User: The target is a ferredoxin from the DPANN group.

Target sequence: MAKYRIEFERDKCIGARSCNEECPDNWEMKDDGKSDCSTKDIEEDQLECNMNAAKACPVNAIHIKNTENGEKLI

Starting binder: QPQFNFRRGSPEAEESREYFREAIRRAETAEELEELFTEFLEILRRNRLMSRKQARAARRAMREAAAEGDVARARYIFEQVLEARYEIALQ

This is the structural model for those sequences.
């Protein structure tokens, strides 16, 4: 059971590649020039790099919430 | 250039948003969009509406679009950044 959930507004992505650079294990550039994540259900040990990806996004398209209490982390 | 005050819901924030929307619409080349975008990013940085990392990533995307003469992509990039940043400022 994953503790955190990513919500990604892909239609806002400008292809800046910041998420891939910050968190290459979970974020990859796709053929249409936008990124996507490999999984939206992440555990505690994956949180830091996905938070860094979200913080570096110039259009704030990456959101992360705690699934246990509903708290929006970003 | 309008004086930018990003108080939530202020008339000045709405005026600056409309100023940039109109400037984006009028621009005819990717080079024009890149020049205006550079100015816009400096305004965002001065007002703490964008981190250095975010601005660097956005500038790189715009530079790539302009290097290819891709006006549509340059306009798209600018529009997405504008709306994302002003959404925060107007809230």
């Amino acid at each position: 059971m994953a503790k955190y959930r990513i919500e990604f507004e892909r239609d806002k992505c400008i292809g800046a590649r910041s998420c891939n650079e910050e968190c290459p294990d979970n974020w990859e550039m796709k053929d249409d020039g936008k990124s996507d994540c490999s999984t939206k259900d992440i555990e505690e040990d994956q949180l830091e790099c996905n938070m860094n990806a979200a913080k570096a996004c110039p259009v704030n398209a990456i959101h992360i919430k705690n699934t246990e209490n509903g708290e929006k982390l970003i | 250039q309008p004086q930018f005050n990003f108080r939530r819901g202020s008339p000045e924030a709405e005026e600056s948003r409309e100023y940039f929307r109109e400037a984006i619409r009028r621009a005819e080349t990717a080079e024009e969009l890149e020049e205006l975008f550079t100015e816009f990013l400096e305004i965002l940085r001065r007002n703490r509406l964008m981190s250095r990392k975010q601005a660097r990533a956005a500038r790189r995307a715009m530079r790539e679009a302009a290097a290819e003469g891709d006006v549509a992509r340059a306009r798209y990039i600018f529009e997405q950044v504008l709306e994302a940043r002003y959404e925060i400022a107007l809230q």

All structures and effects on binding here are computed predictions, not measurements.

For the first round, pick the right word for the predicted binding of the binder's Q1→S + Y76→F variant: stronger or weaker?

Reply: Stronger, and this variant becomes the parent sequence. In binder helix 4, Y76 packs on target I14 and hydrogen bonds to K34 and the backbone of D11 and C13. Phenylalanine lacks the hydroxyl and keeps only the packing, which suggests those bonds are dispensable. Position 1, in a loop, has no steady contact either way, though the round cannot separate the two edits.

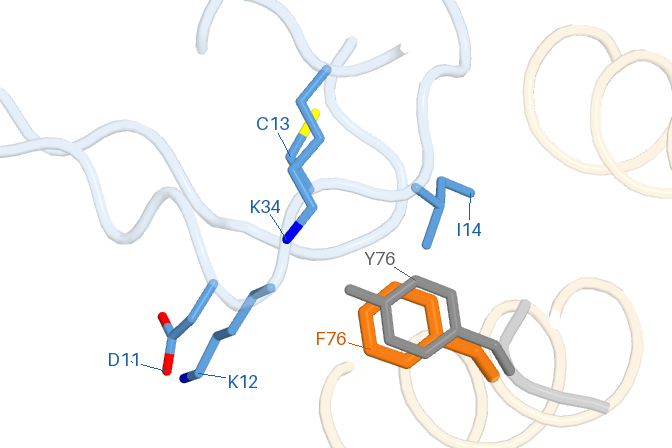
Y76→F beside target D11, K12, C13, I14 and K34, with the old side chain gray, the new one orange and target residues blue. In every panel, a dashed line is a polar contact in that particular model; only those that persist from model to model count as bonds in the text.

User: In which direction does I77→K + I88→A shift predicted affinity?

Reply: Downward, so the parent sequence stays. Both edits are in helix 4. I77 packs on target I14, whereas K77, in a different binding pose, packs on P58 and hydrogen bonds to N60 and the C57 backbone. A88 loses a faint touch on target N60. The new polar contacts apparently do not make up for the hydrophobic fit.

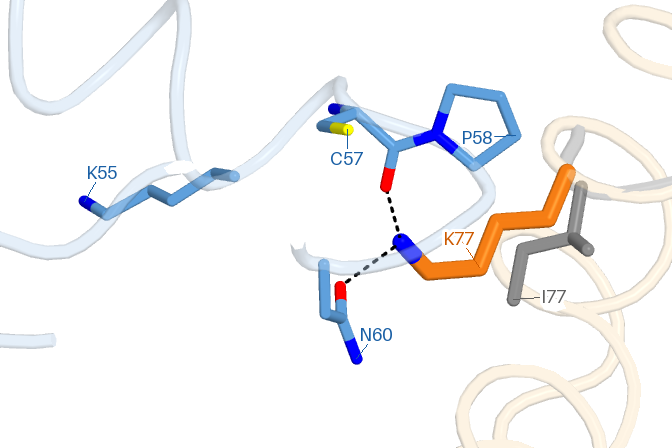
I77→K near target K55, C57, P58 and N60, with the old binder laid onto the new pose.

User: Is A57→R + F76→E + Q80→L bad news for binding?

Reply: Yes, predicted binding suffers. In helix 3, A57 only grazes target A16 and S18, while R57 packs on S18 and E22 and forms salt bridges with E21 and E22. However, binder K53 stops packing on E22, and E76 loses target I14. L80 keeps the I14 contact and adds K12. The losses may outweigh the new salt bridges.

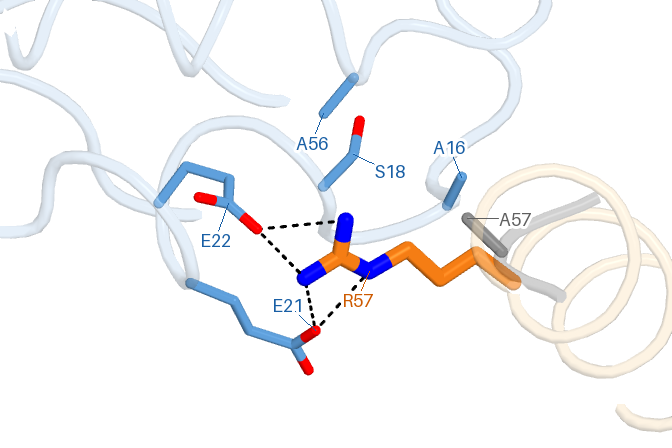
A57→R beside target A16, S18, E21, E22 and A56.

User: Would F76→H + I77→V + A84→P hold the target more firmly than the parent sequence does?

Reply: No, far less firmly in the prediction. H76 and V77 still pack on target I14, but P84 only brushes V59, where alanine packed. Binder R85 loses its hydrogen bond to target N60, although Q54 gains one, and A57 and A61 gain packing. Proline may distort helix 4, and the smaller side chains may cover I14 less well.

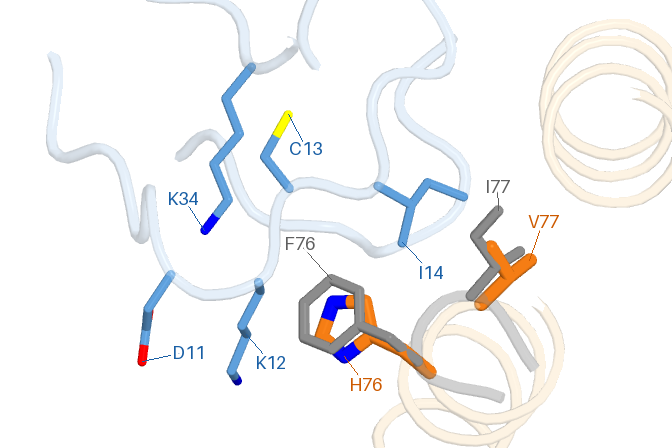
F76→H and I77→V beside target D11, K12, C13, I14 and K34.

User: Does N47→D + K53→R + E79→L undermine what the parent sequence does well?

Reply: No, it is predicted to build on it, and becomes the new parent sequence. In helix 3, K53 packs on target E22 and A56 and forms a salt bridge with E22. R53 packs on S18 and A56 and bridges to both E21 and E22, plausibly because its broad guanidinium group can span neighboring carboxylates. Positions 47 in helix 2 and 79 in helix 4 have no steady target contact before or after, so arginine is the likeliest contributor, though it is not tested alone.

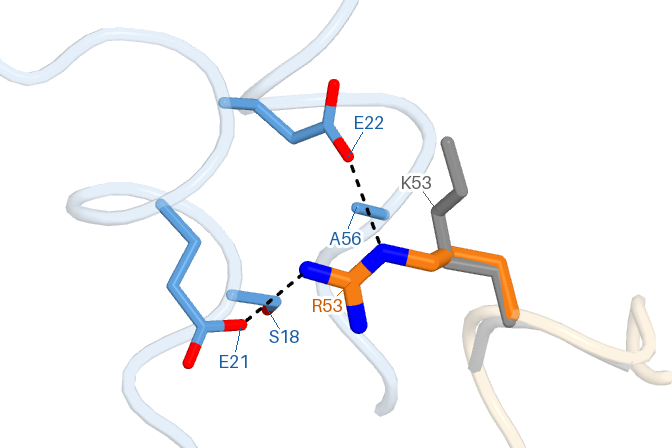
K53→R beside target S18, E21, E22 and A56.

User: How does E68→A + I88→K alter the interaction?

Reply: The predicted interaction is diminished. Position 68 in helix 3 makes no steady contact either way, and K88 loses isoleucine's slight touch on target N60. Elsewhere, binder R53, Q54 and R85 give up contacts with target S18, K55 and N60, while A57, R73 and E87 gain them with P58, I14 and K12. This reshuffling does not clearly explain the drop.

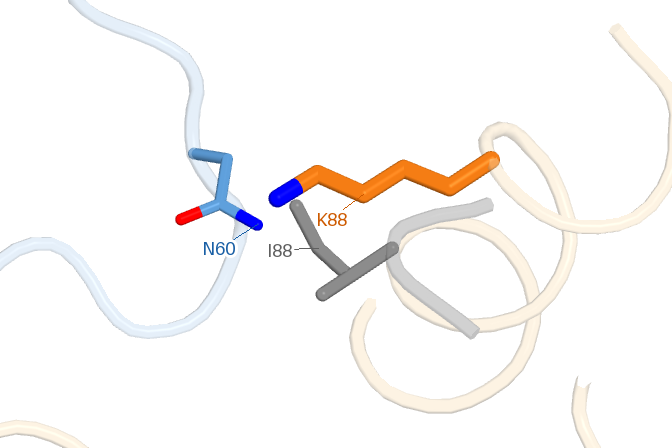
I88→K beside target N60.

User: Stronger or weaker with T29→S + L82→N + R85→M?

Reply: Much weaker, by prediction, and the pose changes. In helix 4, R85 hydrogen bonds to target N60 and the P58 backbone, whereas M85 merely grazes I14. Loop position 29 and helix 4 position 82 have no steady target contact in either form. The lost bonds could matter, but so could a polar asparagine replacing a leucine that may support the binder's fold.

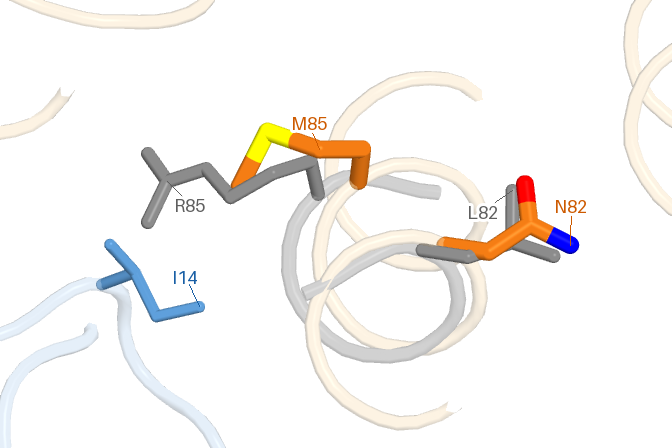
R85→M and L82→N with target I14, the old binder laid onto the new pose.

User: Which way does R60→E + F76→D + V81→Y move affinity?

Reply: Predicted affinity falls sharply, and the variant cannot be placed reliably on the target. In the parent sequence, R60 of helix 3 forms a salt bridge with target E21, hydrogen bonds to the A16 backbone and packs on R17 despite their like charges. Glutamate there would probably repel E21. Meanwhile, D76 puts a charge where phenylalanine meets target I14, and Y81 adds bulk where valine lightly touches I14 and V59.

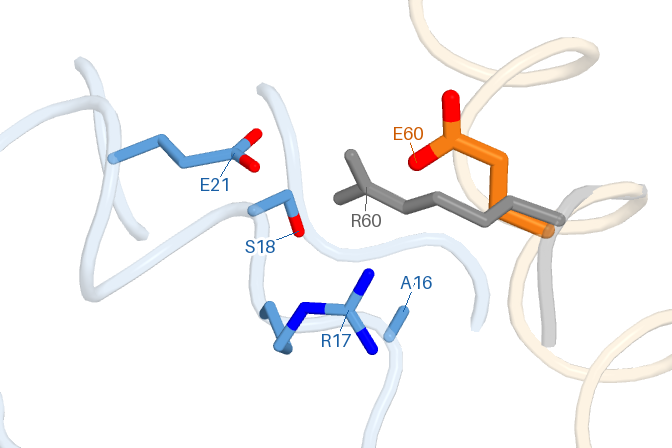
R60→E near target A16, R17, S18 and E21, with the variant laid onto the earlier design's pose.

User: Is E31→Q + E68→A bad news?

Reply: No, the predicted news is neutral, and the parent sequence stays. Neither position, in helices 2 and 3, holds a steady target contact before or after. Since E68→A is tolerated here, I88→K becomes the likelier cause of the drop when those two were paired.

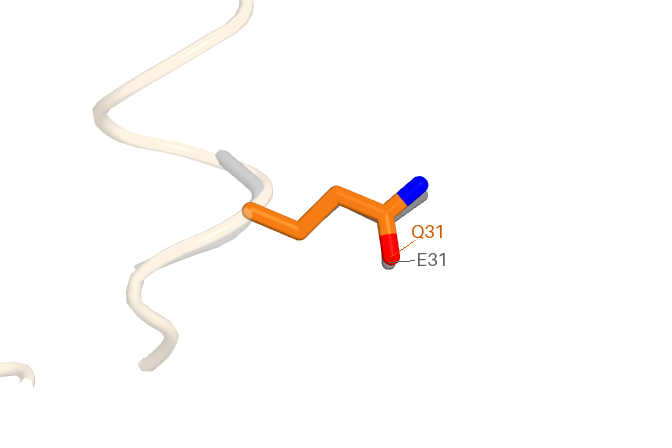
E31→Q, with no target residue close enough to draw.

User: I'm curious whether P11→G + R17→F leaves the target bound more firmly.

Reply: No, about as firmly in the prediction, so neither edit is kept. Both sit in binder helix 1 and make no steady target contact in either form, which probably explains why such different side chains change so little.

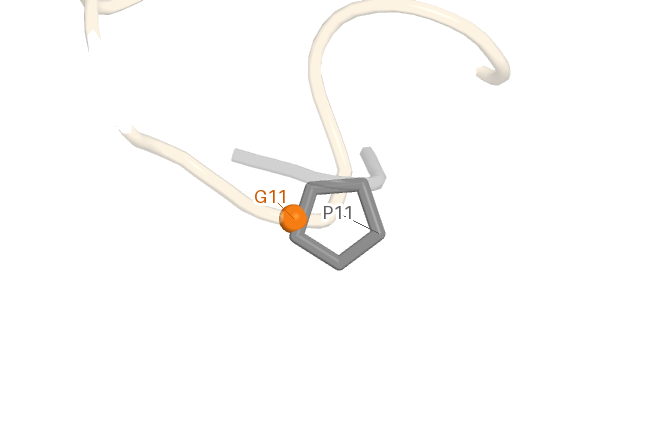
P11→G, with no target residue near enough to show.

User: Does R53→Y + R60→N + A84→E undermine the parent sequence?

Reply: Yes, it is predicted to. Y53 packs on target S18, E22 and A56, but replaces the salt bridges to E21 and E22 with hydrogen bonds. N60 on the binder loses all of arginine's steady contacts. E84 keeps target V59 and adds a salt bridge to K12 and a hydrogen bond to N60, which binder R85 stops bonding to. Those gains seem unable to offset removing the positive charges facing the target's glutamates.

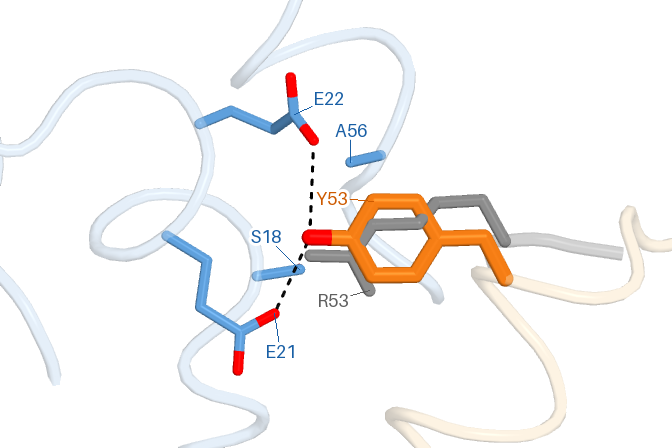
R53→Y beside target S18, E21, E22 and A56.

User: State how Q54→D + A61→I + A84→H changes the interaction.

Reply: It is greatly diminished in the prediction, with no dependable pose left. In helix 3, Q54 hydrogen bonds to the backbone of target K55 and C57 and packs on A56 and P58. Aspartate is shorter and cannot donate those bonds. A61, in the same helix, grazes target I14 and A16, and A84 packs on V59, so larger replacements may crowd the interface.

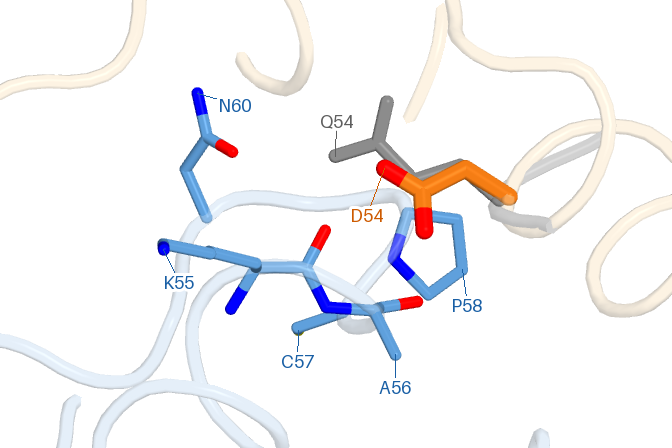
Q54→D near target K55, A56, C57, P58 and N60, with the variant laid onto the earlier design's pose.

User: Is binding stronger or weaker with Q54→L + E64→P?

Reply: Neither; it is predicted to be about equal, and the edits are not kept. L54 retains only the packing on target A56, and P64 in helix 3 loses the salt bridge to R17. Binder M50 lets go of target P58, and R53 of S18 and E21. New packing by binder A57 on P58 and A61 on I14 and A16 may compensate. Lost Q54 hydrogen bonds alone therefore seem unlikely to explain the previous round.

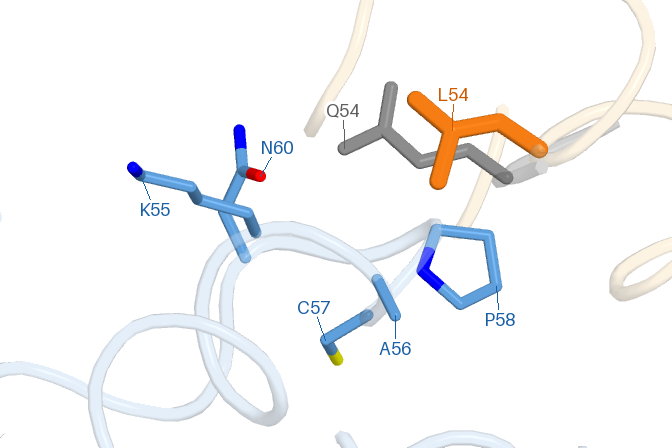
Q54→L beside target K55, A56, C57, P58 and N60.

User: Predict the direction in which F76→Q + R85→V shifts affinity.

Reply: Neither direction; affinity is expected to stay about level, and the parent sequence remains. Q76 loses target I14, V85 loses the bonds to P58 and N60, and Q54 loses its bond to K55. In exchange, binder R73 bonds to the I14 backbone, A57 packs on P58 and Q80 packs on K12. Neither F76 nor R85 looks indispensable, which shifts suspicion for the earlier R85→M round toward L82→N or methionine itself.

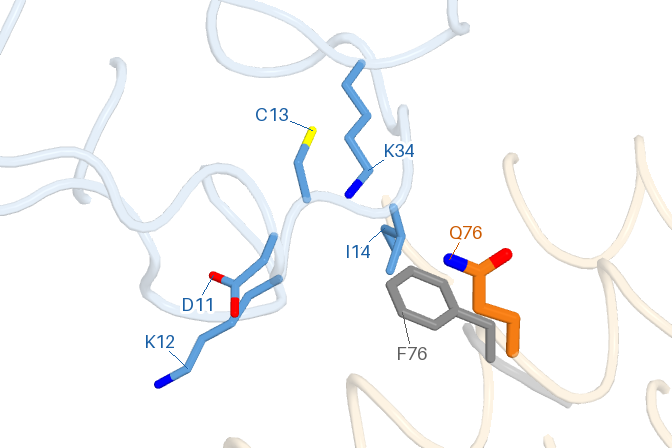
F76→Q beside target D11, K12, C13, I14 and K34.

User: Real talk, is R53→E + Q80→E bad news?

Reply: Yes, predicted binding suffers badly. E53 loses the salt bridges to target E21 and E22 and only skims A56, probably because like charges repel. E80 trades glutamine's packing on target I14 for faint touches on K12, I14 and V59, so charge may be unwelcome there too.

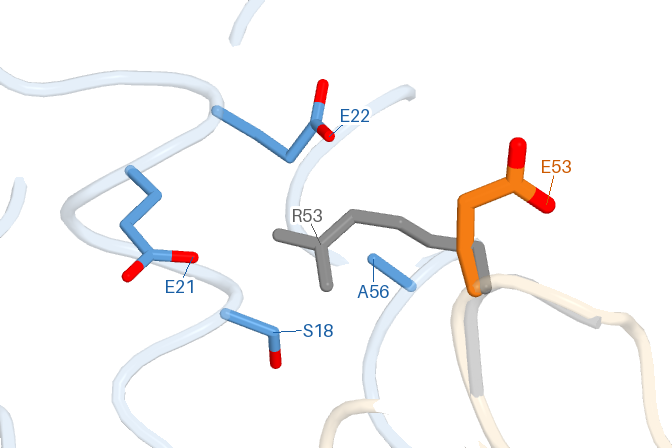
R53→E beside target S18, E21, E22 and A56.

User: Would R60→K + F76→Q + Q80→L grip the target more firmly?

Reply: No, less firmly, as modelled. K60 keeps the salt bridge to target E21 and stays near the like-charged R17, but loses the R17 packing and the A16 backbone bond. Q76 again loses I14, while L80 packs on K12 and I14, and binder Q54, A57 and A61 gain packing. Since F76→Q was tolerated alongside R85→V, arginine may offer more than charge at 60, although Q80→L could also be responsible.

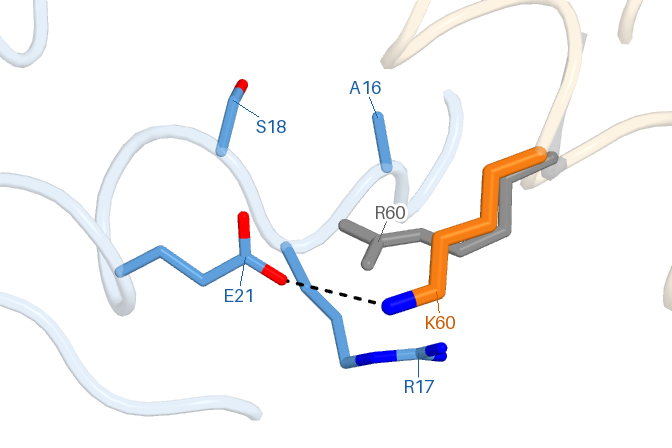
R60→K beside target A16, R17, S18 and E21.

User: Does A58→Y + A84→M + R85→V undermine the parent sequence?

Reply: Yes, severely in the prediction, and no trustworthy pose emerges. A58 in helix 3 packs on target P58, and A84 on V59. Losing the R85 hydrogen bonds to valine was tolerated earlier, so the likelier problem is the bulk of tyrosine, methionine or both at these close contacts.

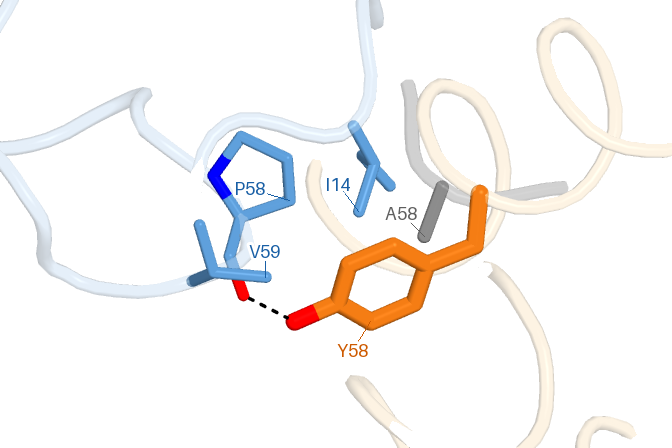
A58→Y near target I14, P58 and V59.

User: Which design comes out best, and what does this target want from a binder?

Reply: The best is the parent sequence from round five, carrying Q1→S + N47→D + K53→R + Y76→F + E79→L. It is predicted to bind better than the start, with a confidently modelled interface.

Final binder: SPQFNFRRGSPEAEESREYFREAIRRAETAEELEELFTEFLEILRRDRLMSRRQARAARRAMREAAAEGDVARARFIFLQVLEARYEIALQ

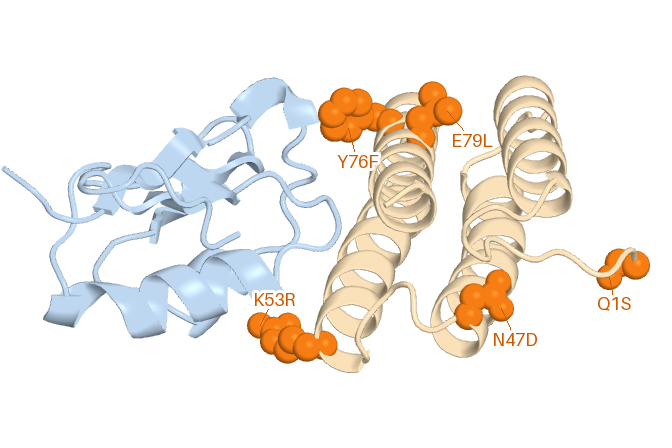
The whole final complex, with the target pale blue, the binder pale orange and the side chains that differ from the start as orange spheres.

The predictions favor an interface carried by binder helices 3 and 4, though combined edits leave individual contributions uncertain. They favor arginine at 53, facing target E21 and E22, and at 60, where it meets E21, A16 and R17. Around target I14 they favor uncharged packing from F76, I77 and Q80, with no apparent need for a hydroxyl at 76. Small alanines at 58 and 84 suit target P58 and V59, with loop residue M50 also resting on P58. The polar contacts of Q54, E64 and R85, like the ring of F76, appear replaceable when other contacts form.

The predictions disfavor variants with acids at 53 or 60, charges at 76, 77 or 80, bulky residues at 58, 61, 81 or 84, proline at 84, asparagine at 82 or lysine at 88.